A helical surface that mixes greasy side chains with charged ones poses a double problem for a binder, which must cover the nonpolar patch while leaving the nearby charges in contact with water or a suitable partner. The site considered here, on PaREP6 from Thermoprotei, presents leucine, methionine and phenylalanine among lysines and acidic residues. The binder is a nanobody of 117 residues.

Target sequence: MELLEEWRKADEEARRIRRESADWNFIEKQPELIKTALKLLVETGDLKMISKLFDIPLSELNDLRLKAKILLVLS

Starting nanobody: QVQLQESGGGLVQAGGSLRLSCAASGSIFSIDAMGWYRQAPGKQRELVAVIVDGVTEYADSVKGRFTISRDNAKNTVYLQMDSLRPEDTAVYYCNAVQEEDDRGGYWGQGTQVTVSS

Here is the predicted structure of the unmutated complex.
């Protein structure tokens, strides 16, 4: 079914956009926990899951995401 | 709800290897992420390794020596620890996140790893 292939391509494109938009200088300067969380956010785009995995409040992680210029798909 | 059980810890000489396992059970719908943290006496719990949708990340102190992997069919995460050093001595905790749950992550009780010189 081509629908699954289109979802895969869309996911890959969203990841590419996040990698390209991200401010890697900002990310690399963060403390190790935050740096790791932001790198995973670039790869996954899943703010809620990263918030839970790293025990970072969602609002705080989203603020860090914005500072890191990680572009998520419009909610 | 979700229970995590770590195993594989123990006493090992510096330069040795250990493989930790963490099996999830209970009310499992879809575990999206799993990871390992460690805590040495008198120190804060620190990140060791995480795996999310096949993407892995490691703390700088263990990169190149530790490998995280996951068996999705068994809801089990592993930590292969090679070239162990005395500073790796800690209690190692597994955690997991299930997106469908509103609560934060689930934690195991920990397994002791002791590396002697």
């Amino acid at each position: 079914m081509e629908l699954l292939e289109e979802w895969r391509k869309a996911d890959e494109e969203a990841r590419r956009i996040r990698r390209e938009s991200a401010d890697w200088n900002f990310i690399e300067k963060q403390p190790e926990l935050i740096k790791t969380a932001l790198k995973l956010l670039v790869e996954t785009g899943d703010l809620k899951m990263i918030s839970k995995l790293f025990d970072i409040p969602l609002s705080e992680l989203n603020d860090l995401r914005l500072k890191a210029k990680i572009l998520l798909v419009l909610s | 709800q979700v229970q995590l059980q770590e195993s594989g810890g123990g006493l090992v000489q510096a330069g040795g290897s250990l493989r930790l396992s963490c099996a999830a059970s209970g009310s499992i719908f879809s575990i999206d992420a799993m990871g390992w943290y460690r805590q040495a006496p008198g120190k804060q719990r620190e990140l060791v390794a995480v795996i999310v949708d096949g993407v892995t990340e490691y703390a700088d102190s263990v990169k190149g020596r530790f490998t995280i992997s996951r068996d999705n069919a068994k809801n089990t995460v592993y930590l292969q620890m090679d070239s162990l050093r005395p500073e790796d001595t800690a209690v190692y905790y597994c955690n997991a996140v299930q997106e469908e749950d509103d609560r934060g992550g689930y934690w195991g009780q920990g397994t002791q790893v002791t590396v002697s010189s």

Every structure and every statement about binding that follows comes from computation, not from experiment. Residues are numbered sequentially along each chain, without a special antibody scheme. Each mutant is built on the best design so far, called the parent, and compared with it.

At the outset, the nanobody's Ala33 (CDR1), Val50 and Val52 (CDR2) and Val97 (CDR3) together cover the target's Leu40, Met49, Leu53 and Phe54. Its Tyr37 and Asn95 hydrogen-bond to the backbone of target Leu53, and its Asp60 forms a salt bridge with target Lys35.

The first mutant changes tyrosine 58 to arginine in CDR2, where the ring only grazes the target's Glu32. Predicted affinity holds steady, and the parent stays. The arginine brushes target Glu32 and Thr36 without forming a salt bridge, probably because it lies too far out to pair with the acid.

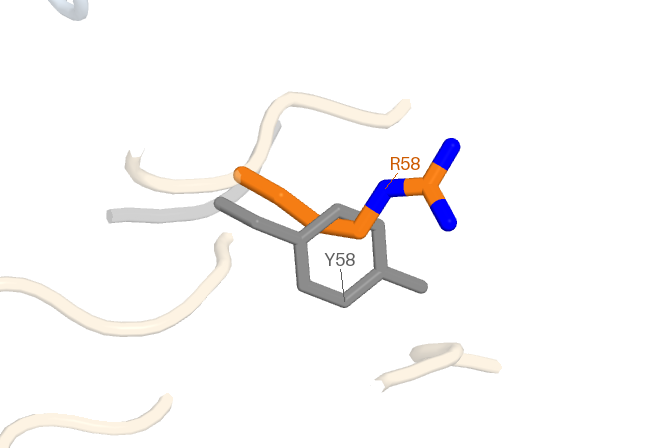
Tyrosine 58 to arginine, with no target residue near enough to draw; in close-ups the old side chain is gray, the new one orange and target residues blue. Here and below, any dashes link polar atoms that lie close in one sampled model; the text counts only contacts that most of the models share.

The next mutant combines alanine 33 to tyrosine, glutamate 57 to aspartate and tyrosine 58 to leucine. Ala33 rests on the target's Met49 and Leu53, Glu57 lies against its Lys39 and Leu40, and Tyr58 is marginal. Predicted affinity falls steeply, and no reliable binding arrangement emerges. A ring may not fit where a methyl group sat, though the shortened acid could also contribute.

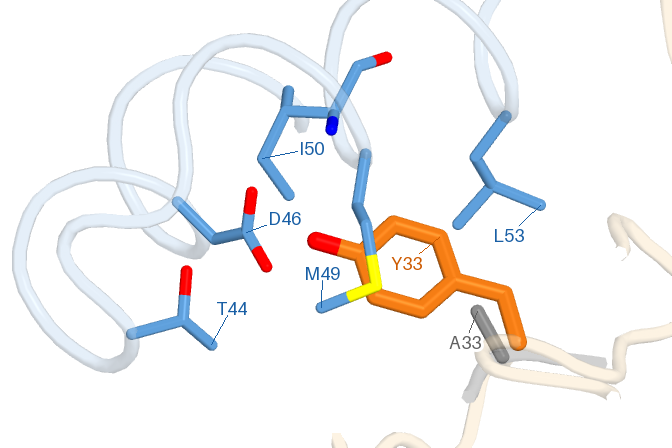
Alanine 33 to tyrosine, beside target Met49, Ile50 and Leu53.

Three CDR2 swaps come together: valine 52 to tyrosine, tyrosine 58 to phenylalanine and alanine 59 to leucine. Val52 contacts the target's Leu40, Thr44 and Met49, while Ala59 and, faintly, Tyr58 meet its Glu32. The predicted effect is neutral. Tyr52 gives up target Leu40 but reaches Asp46 and hydrogen-bonds to it, Phe58 skims target Thr36, and Leu59 stays on target Glu32. Gains and losses may simply cancel.

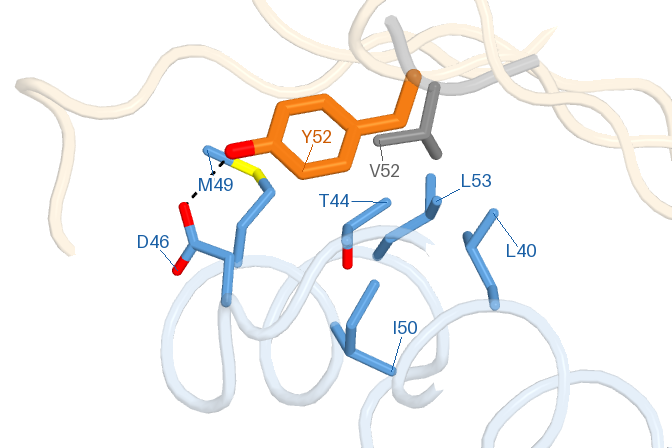
Valine 52 to tyrosine, among target Leu40, Thr44, Asp46 and Met49.

In CDR3, a swap of glutamine 98 to leucine replaces a residue in only slight contact with the target's Lys52. This is expected neither to help nor to hurt. Leu98 hydrogen-bonds to that lysine through its backbone, so the new nonpolar side chain seems to add little.

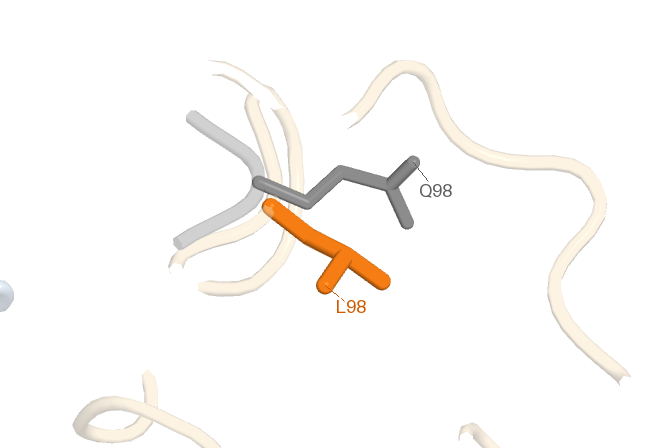
Glutamine 98 to leucine, with no target residue within drawing distance.

Another mutant carries alanine 33 to proline, aspartate 53 to phenylalanine and aspartate 101 to asparagine. Ala33 sits on the target's Met49 and Leu53, Asp53 has no lasting contact, and the backbone of Asp101 bonds to target Lys52. Predicted affinity falls, and the model cannot place the nanobody with confidence. Proline, which lacks an amide hydrogen, might distort CDR1, but its effect is not isolated.

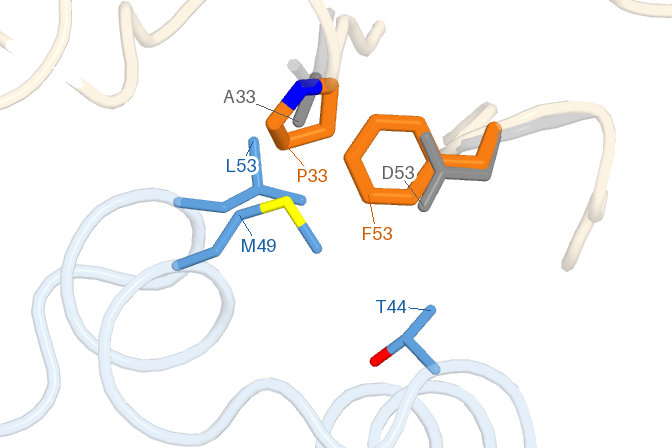
Alanine 33 to proline and aspartate 53 to phenylalanine, near target Thr44, Met49 and Leu53.

Next come valine 52 to phenylalanine, glutamate 57 to lysine and glycine 105 to aspartate. The valine touches the target's Leu40, Thr44 and Met49, the glutamate its Lys39 and Leu40, and the glycine just reaches its Lys52. The predicted effect is strongly negative, leaving no trustworthy complex. Since tyrosine was tolerated at 52, bulk alone is an unlikely cause; placing a positive charge beside target Lys39 is one plausible explanation.

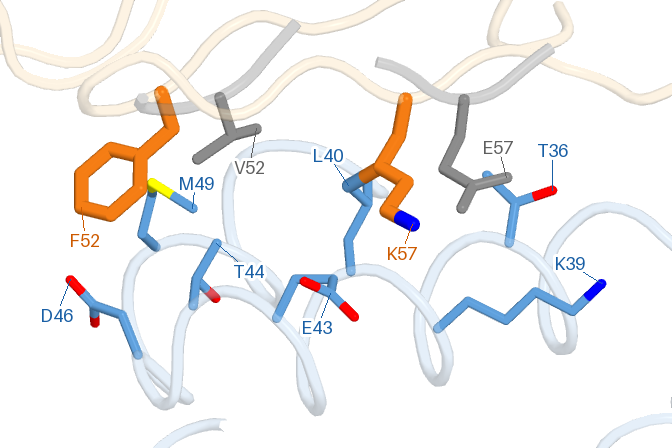
Valine 52 to phenylalanine and glutamate 57 to lysine, with target Lys39, Leu40, Thr44 and Met49.

A lone swap, valine 50 to leucine, alters the residue nestled against the target's Leu40, Leu53 and Phe54. It is expected to hurt, and the docking becomes uncertain. Both side chains are nonpolar, so the likely problem is shape: the longer leucine may overfill a space that valine already fits.

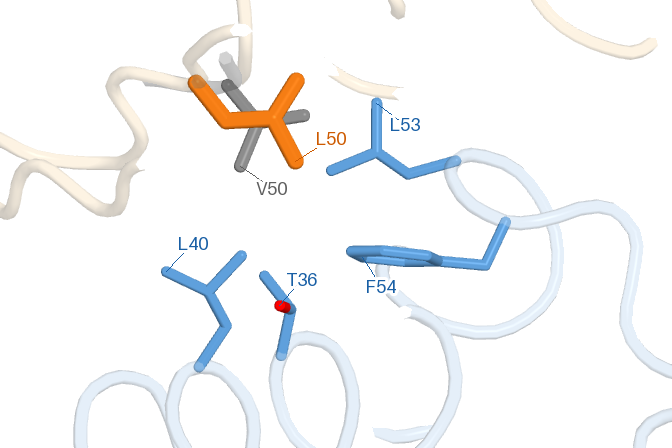
Valine 50 to leucine, facing target Thr36, Leu40, Leu53 and Phe54.

Changing glycine 104 to alanine adds a methyl group where CDR3 passes lightly by the target's Lys52. Predicted affinity is essentially unchanged. Ala104 makes no persistent contact, which suggests that this position lies outside the working interface.

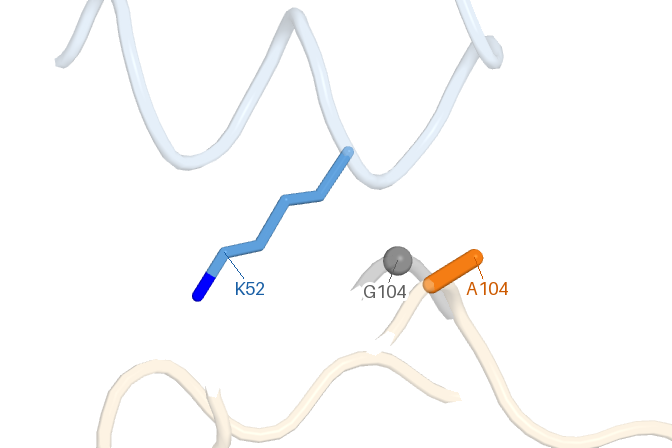
Glycine 104 to alanine, near target Lys52.

The swap of valine 97 to leucine lengthens a CDR3 side chain lying on the target's Lys52 and Leu53. Predicted affinity rises, and this mutant becomes the parent. Leu97 keeps both contacts and extends to target Met49. The nanobody's Glu99 gains a hydrogen bond to the backbone of that methionine, and its Asp102 a salt bridge with target Lys52. These gains apparently outweigh the packing lost by Ala33 on target Met49 and by Val50 on target Leu53 and Phe54.

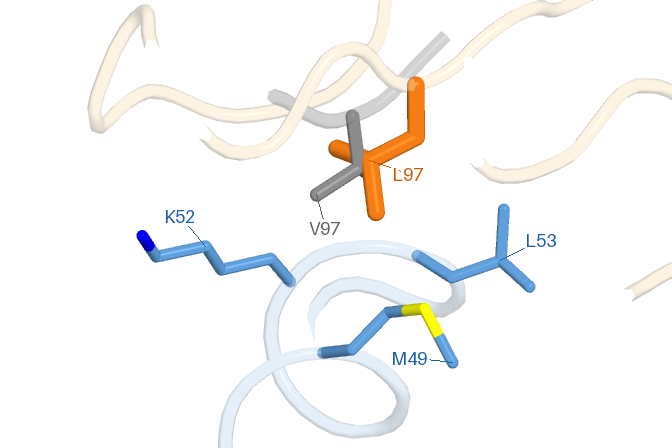
Valine 97 to leucine, against target Met49, Lys52 and Leu53.

On the Leu97 parent, a swap of aspartate 32 to valine changes a CDR1 residue that leans on the target's Met49. The predicted effect is negative. Val32 still touches the methionine, but Leu97 loses it, and the nanobody's Val55 and Glu57 slip off target Leu40 and Thr36, respectively. A greasier neighbor for methionine sounds suitable, yet it seems to unsettle the surrounding fit.

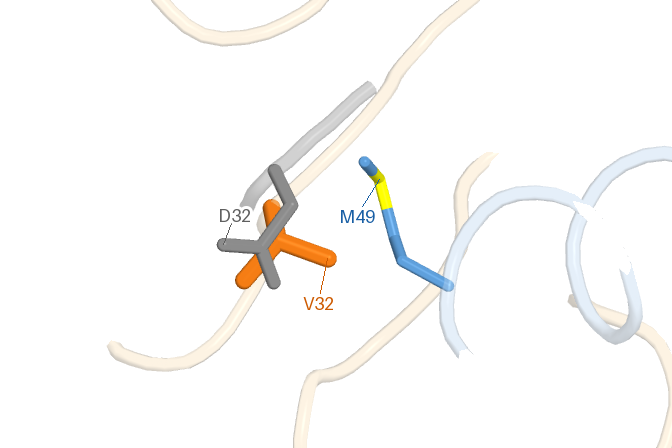
Aspartate 32 to valine, next to target Met49.

The following mutant has valine 55 to alanine, tyrosine 58 to threonine and glycine 104 to proline. Only Val55 is well engaged, on the target's Leu40 and Glu43; Tyr58 grazes target Glu32, and Gly104 has no regular partner. Predicted affinity falls sharply, with no dependable placement on the target. Lost cover over Leu40 or a stiffened CDR3 could each be responsible.

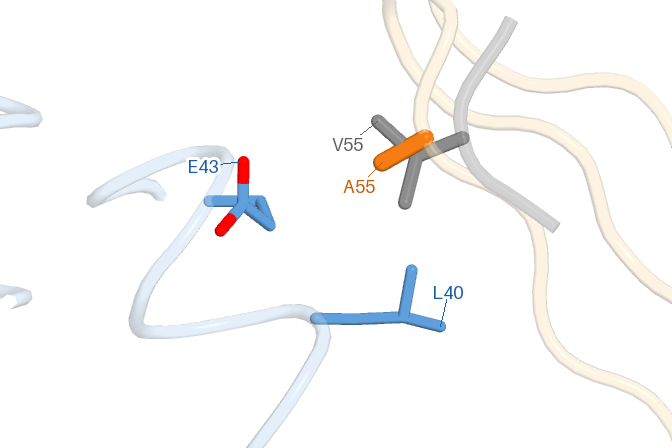
Valine 55 to alanine, by target Leu40 and Glu43.

Now alanine 33 to proline is joined by aspartate 53 to threonine and leucine 97 to valine. Ala33 contacts the target's Leu53, Asp53 makes no steady contact, and Leu97 spans target Met49, Lys52 and Leu53. The combination is expected to hurt badly, and no convincing complex forms. Valine at 97 docked in the starting design, so suspicion rests on positions 33 and 53, which were also changed together earlier.

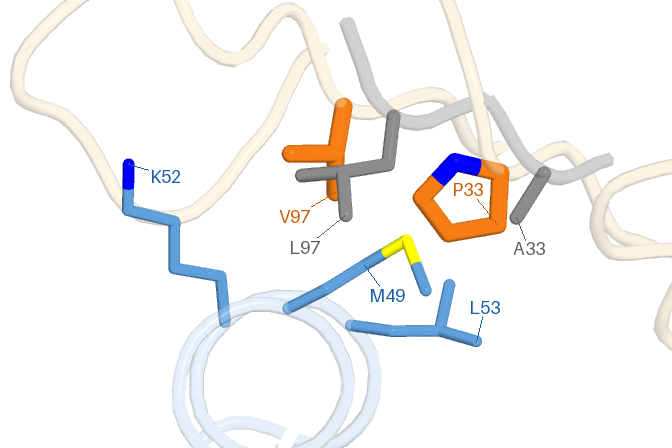
Leucine 97 to valine and alanine 33 to proline, around target Met49, Lys52 and Leu53.

A further mutant brings valine 52 to leucine, alanine 59 to histidine and glutamate 99 to tyrosine. Val52 lies on the target's Leu40 and Met49, and Ala59 on its Glu32. Glu99, close to the like charge of target Asp46, packs against Met49 and bonds to its backbone. The predicted effect is heavily negative. Leu52 adds contacts with target Thr44 and Ile50, and His59 keeps Glu32, but Tyr99 only skims Met49 and Lys52. The lost hydrogen bond may matter, as may a new approach of the nanobody's Asp53 to target Asp46.

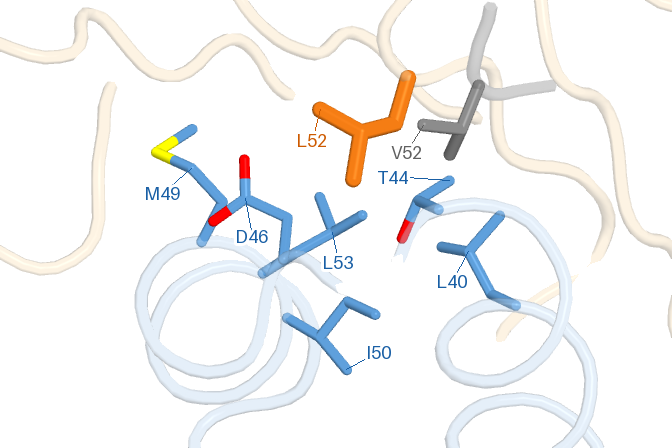
Valine 52 to leucine, amid target Leu40, Thr44, Met49 and Ile50.

With valine 55 to arginine, a long cation replaces the residue covering the target's Leu40 and Glu43. Predicted affinity falls. Arg55 forms a salt bridge with Glu43, but it leaves Leu40 and approaches the target's Arg15 and Arg19. The nanobody shifts, and its Glu99 loses hold of target Met49. The ion pair probably cannot repay the repulsion and lost packing.

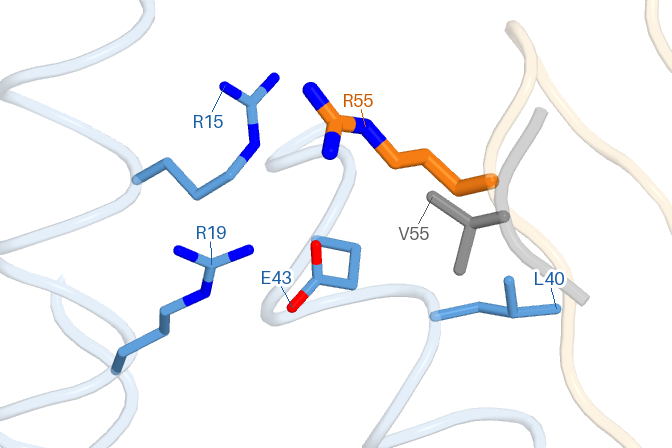
Valine 55 to arginine, with target Arg15, Arg19, Leu40 and Glu43.

The swap of arginine 103 to serine trims a CDR3 residue that hardly reaches the target's Lys52. Predicted affinity falls a long way. Ser103 has no stable contact, and in CDR2 both Val52 and Val55 lose target Leu40. The local contacts do not explain so large an effect; the arginine may help to shape its loop.

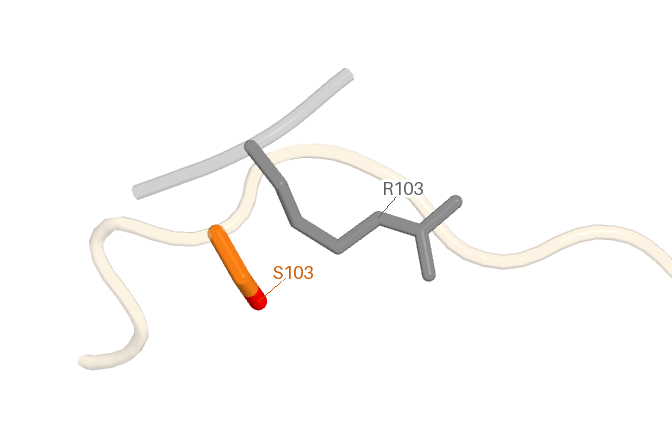
Arginine 103 to serine, with no target residue close enough to show.

The next set is methionine 34 to tryptophan, valine 52 to alanine and leucine 97 to valine. Met34, in CDR1, has no consistent contact, Val52 touches the target's Leu40 and Met49, and Leu97 covers its Met49, Lys52 and Leu53. The predicted effect is strongly positive, and all three swaps pass into the new parent. Trp34 only brushes target Leu53, Ala52 keeps Met49, and Val97 keeps Lys52 and Leu53. The nanobody's Ala33 regains target Met49, while its Val50 and Tyr37 re-engage target Leu53.

Because valine 97 merely restores the starting residue, the gain presumably comes from Trp34, Ala52 or both. Tryptophan may brace CDR1 from within, and alanine may let the surfaces settle closer, but neither is tested alone.

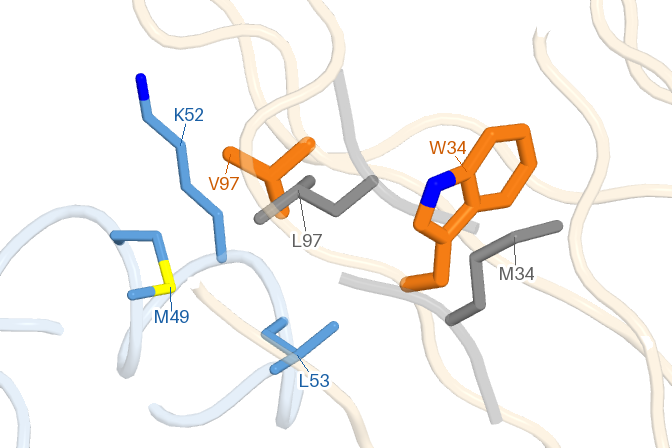
Leucine 97 to valine and methionine 34 to tryptophan, near target Met49, Lys52 and Leu53.

In this parent, a swap of glutamate 99 to lysine reverses a charge that sits near the target's Asp46 while packing against Met49. Predicted affinity barely moves, so Glu99 stays. Lys99 keeps the methionine and forms a salt bridge with Asp46, although the nanobody's Glu57 loses target Leu40. An ion pair at the rim may be worth little once water competes.

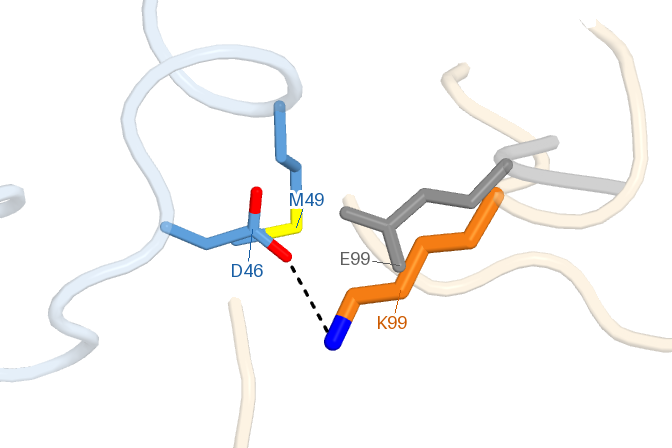
Glutamate 99 to lysine, beside target Asp46 and Met49.

The swap of glycine 104 to aspartate puts an acid where the loop skirts the target's Lys52. The predicted effect is negligible. Asp104 finds no lasting partner. The nanobody's Asp102 gains a salt bridge with target Lys48 as its Asp101 loses a backbone bond to Lys52, perhaps an even trade.

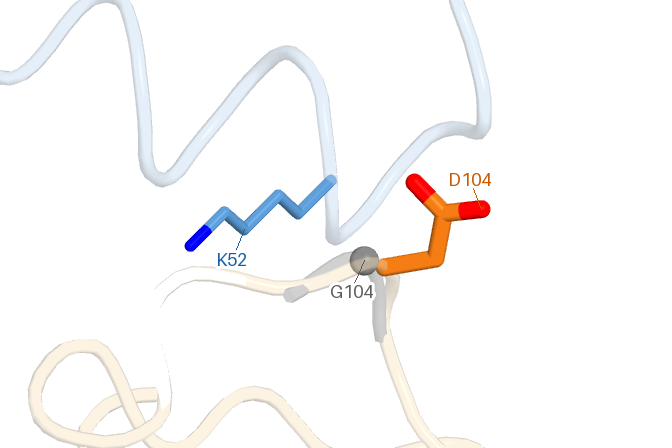
Glycine 104 to aspartate, near target Lys52.

Another CDR3 mutant combines valine 97 to isoleucine, aspartate 102 to phenylalanine and glycine 104 to arginine. Val97 rests on the target's Lys52 and Leu53, Asp102 has no steady partner, and Gly104 just meets target Lys52. These swaps are expected to hurt severely, and the model finds no secure fit. Removing an acid and adding a base near the target's lysines may cause repulsion, though a misfit of isoleucine is also possible.

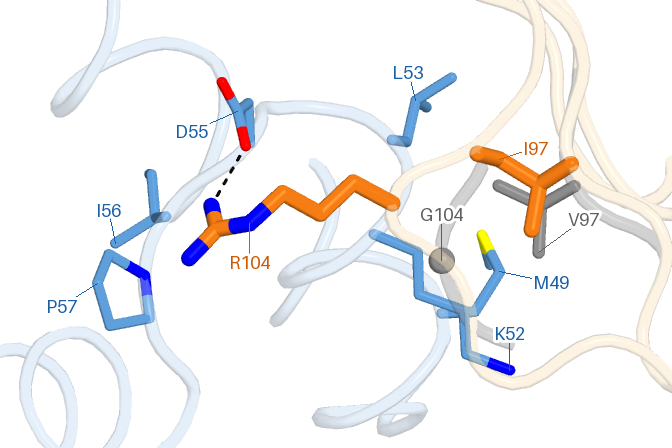
Valine 97 to isoleucine and glycine 104 to arginine, with target Met49, Lys52, Leu53 and Asp55.

The best design overall is the Trp34, Ala52 parent, which differs from the start only at those positions. Its predicted affinity is far higher, and its interface is modelled with confidence.

Final nanobody: QVQLQESGGGLVQAGGSLRLSCAASGSIFSIDAWGWYRQAPGKQRELVAVIADGVTEYADSVKGRFTISRDNAKNTVYLQMDSLRPEDTAVYYCNAVQEEDDRGGYWGQGTQVTVSS

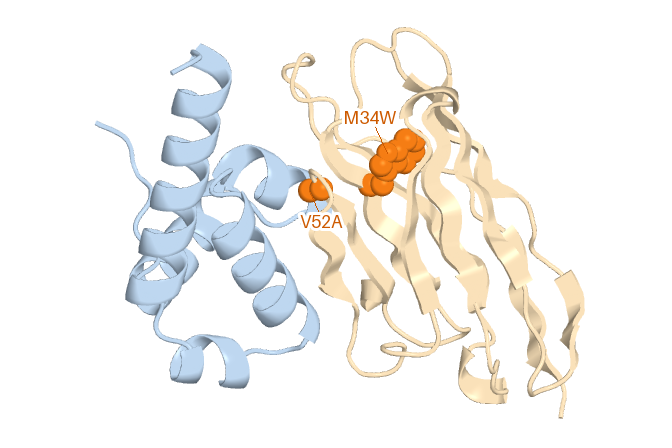
The final complex, with the target pale blue, the nanobody pale orange and the side chains that differ from the start as orange spheres.

For this target, the predictions favor compact nonpolar side chains over its Leu40, Met49, Leu53 and Phe54: the nanobody's Ala33, Val50, Ala52 and Val55, supported by framework Leu47. They favor Trp34 and Ala52 as a pair, with valine at 97; leucine at 97 is predicted to help in the starting background. Around this core, the best model keeps Tyr37 and Asn95 bonded to the backbone of target Leu53, Glu57 beside target Lys39, Asp60 paired with target Lys35, and the CDR3 backbone bonded to target Lys52.

The predictions argue against leucine at 50, arginine at 55, valine at 32 and serine at 103. Tyrosine or proline at 33 and lysine at 57 are also suspect, though seen only alongside other swaps. Nanobody positions 58, 98, 99 and 104 accept some changes without predicted gain. The computed preference is for a close fit on the nonpolar patch, and extra salt bridges at its edge do not by themselves raise predicted affinity.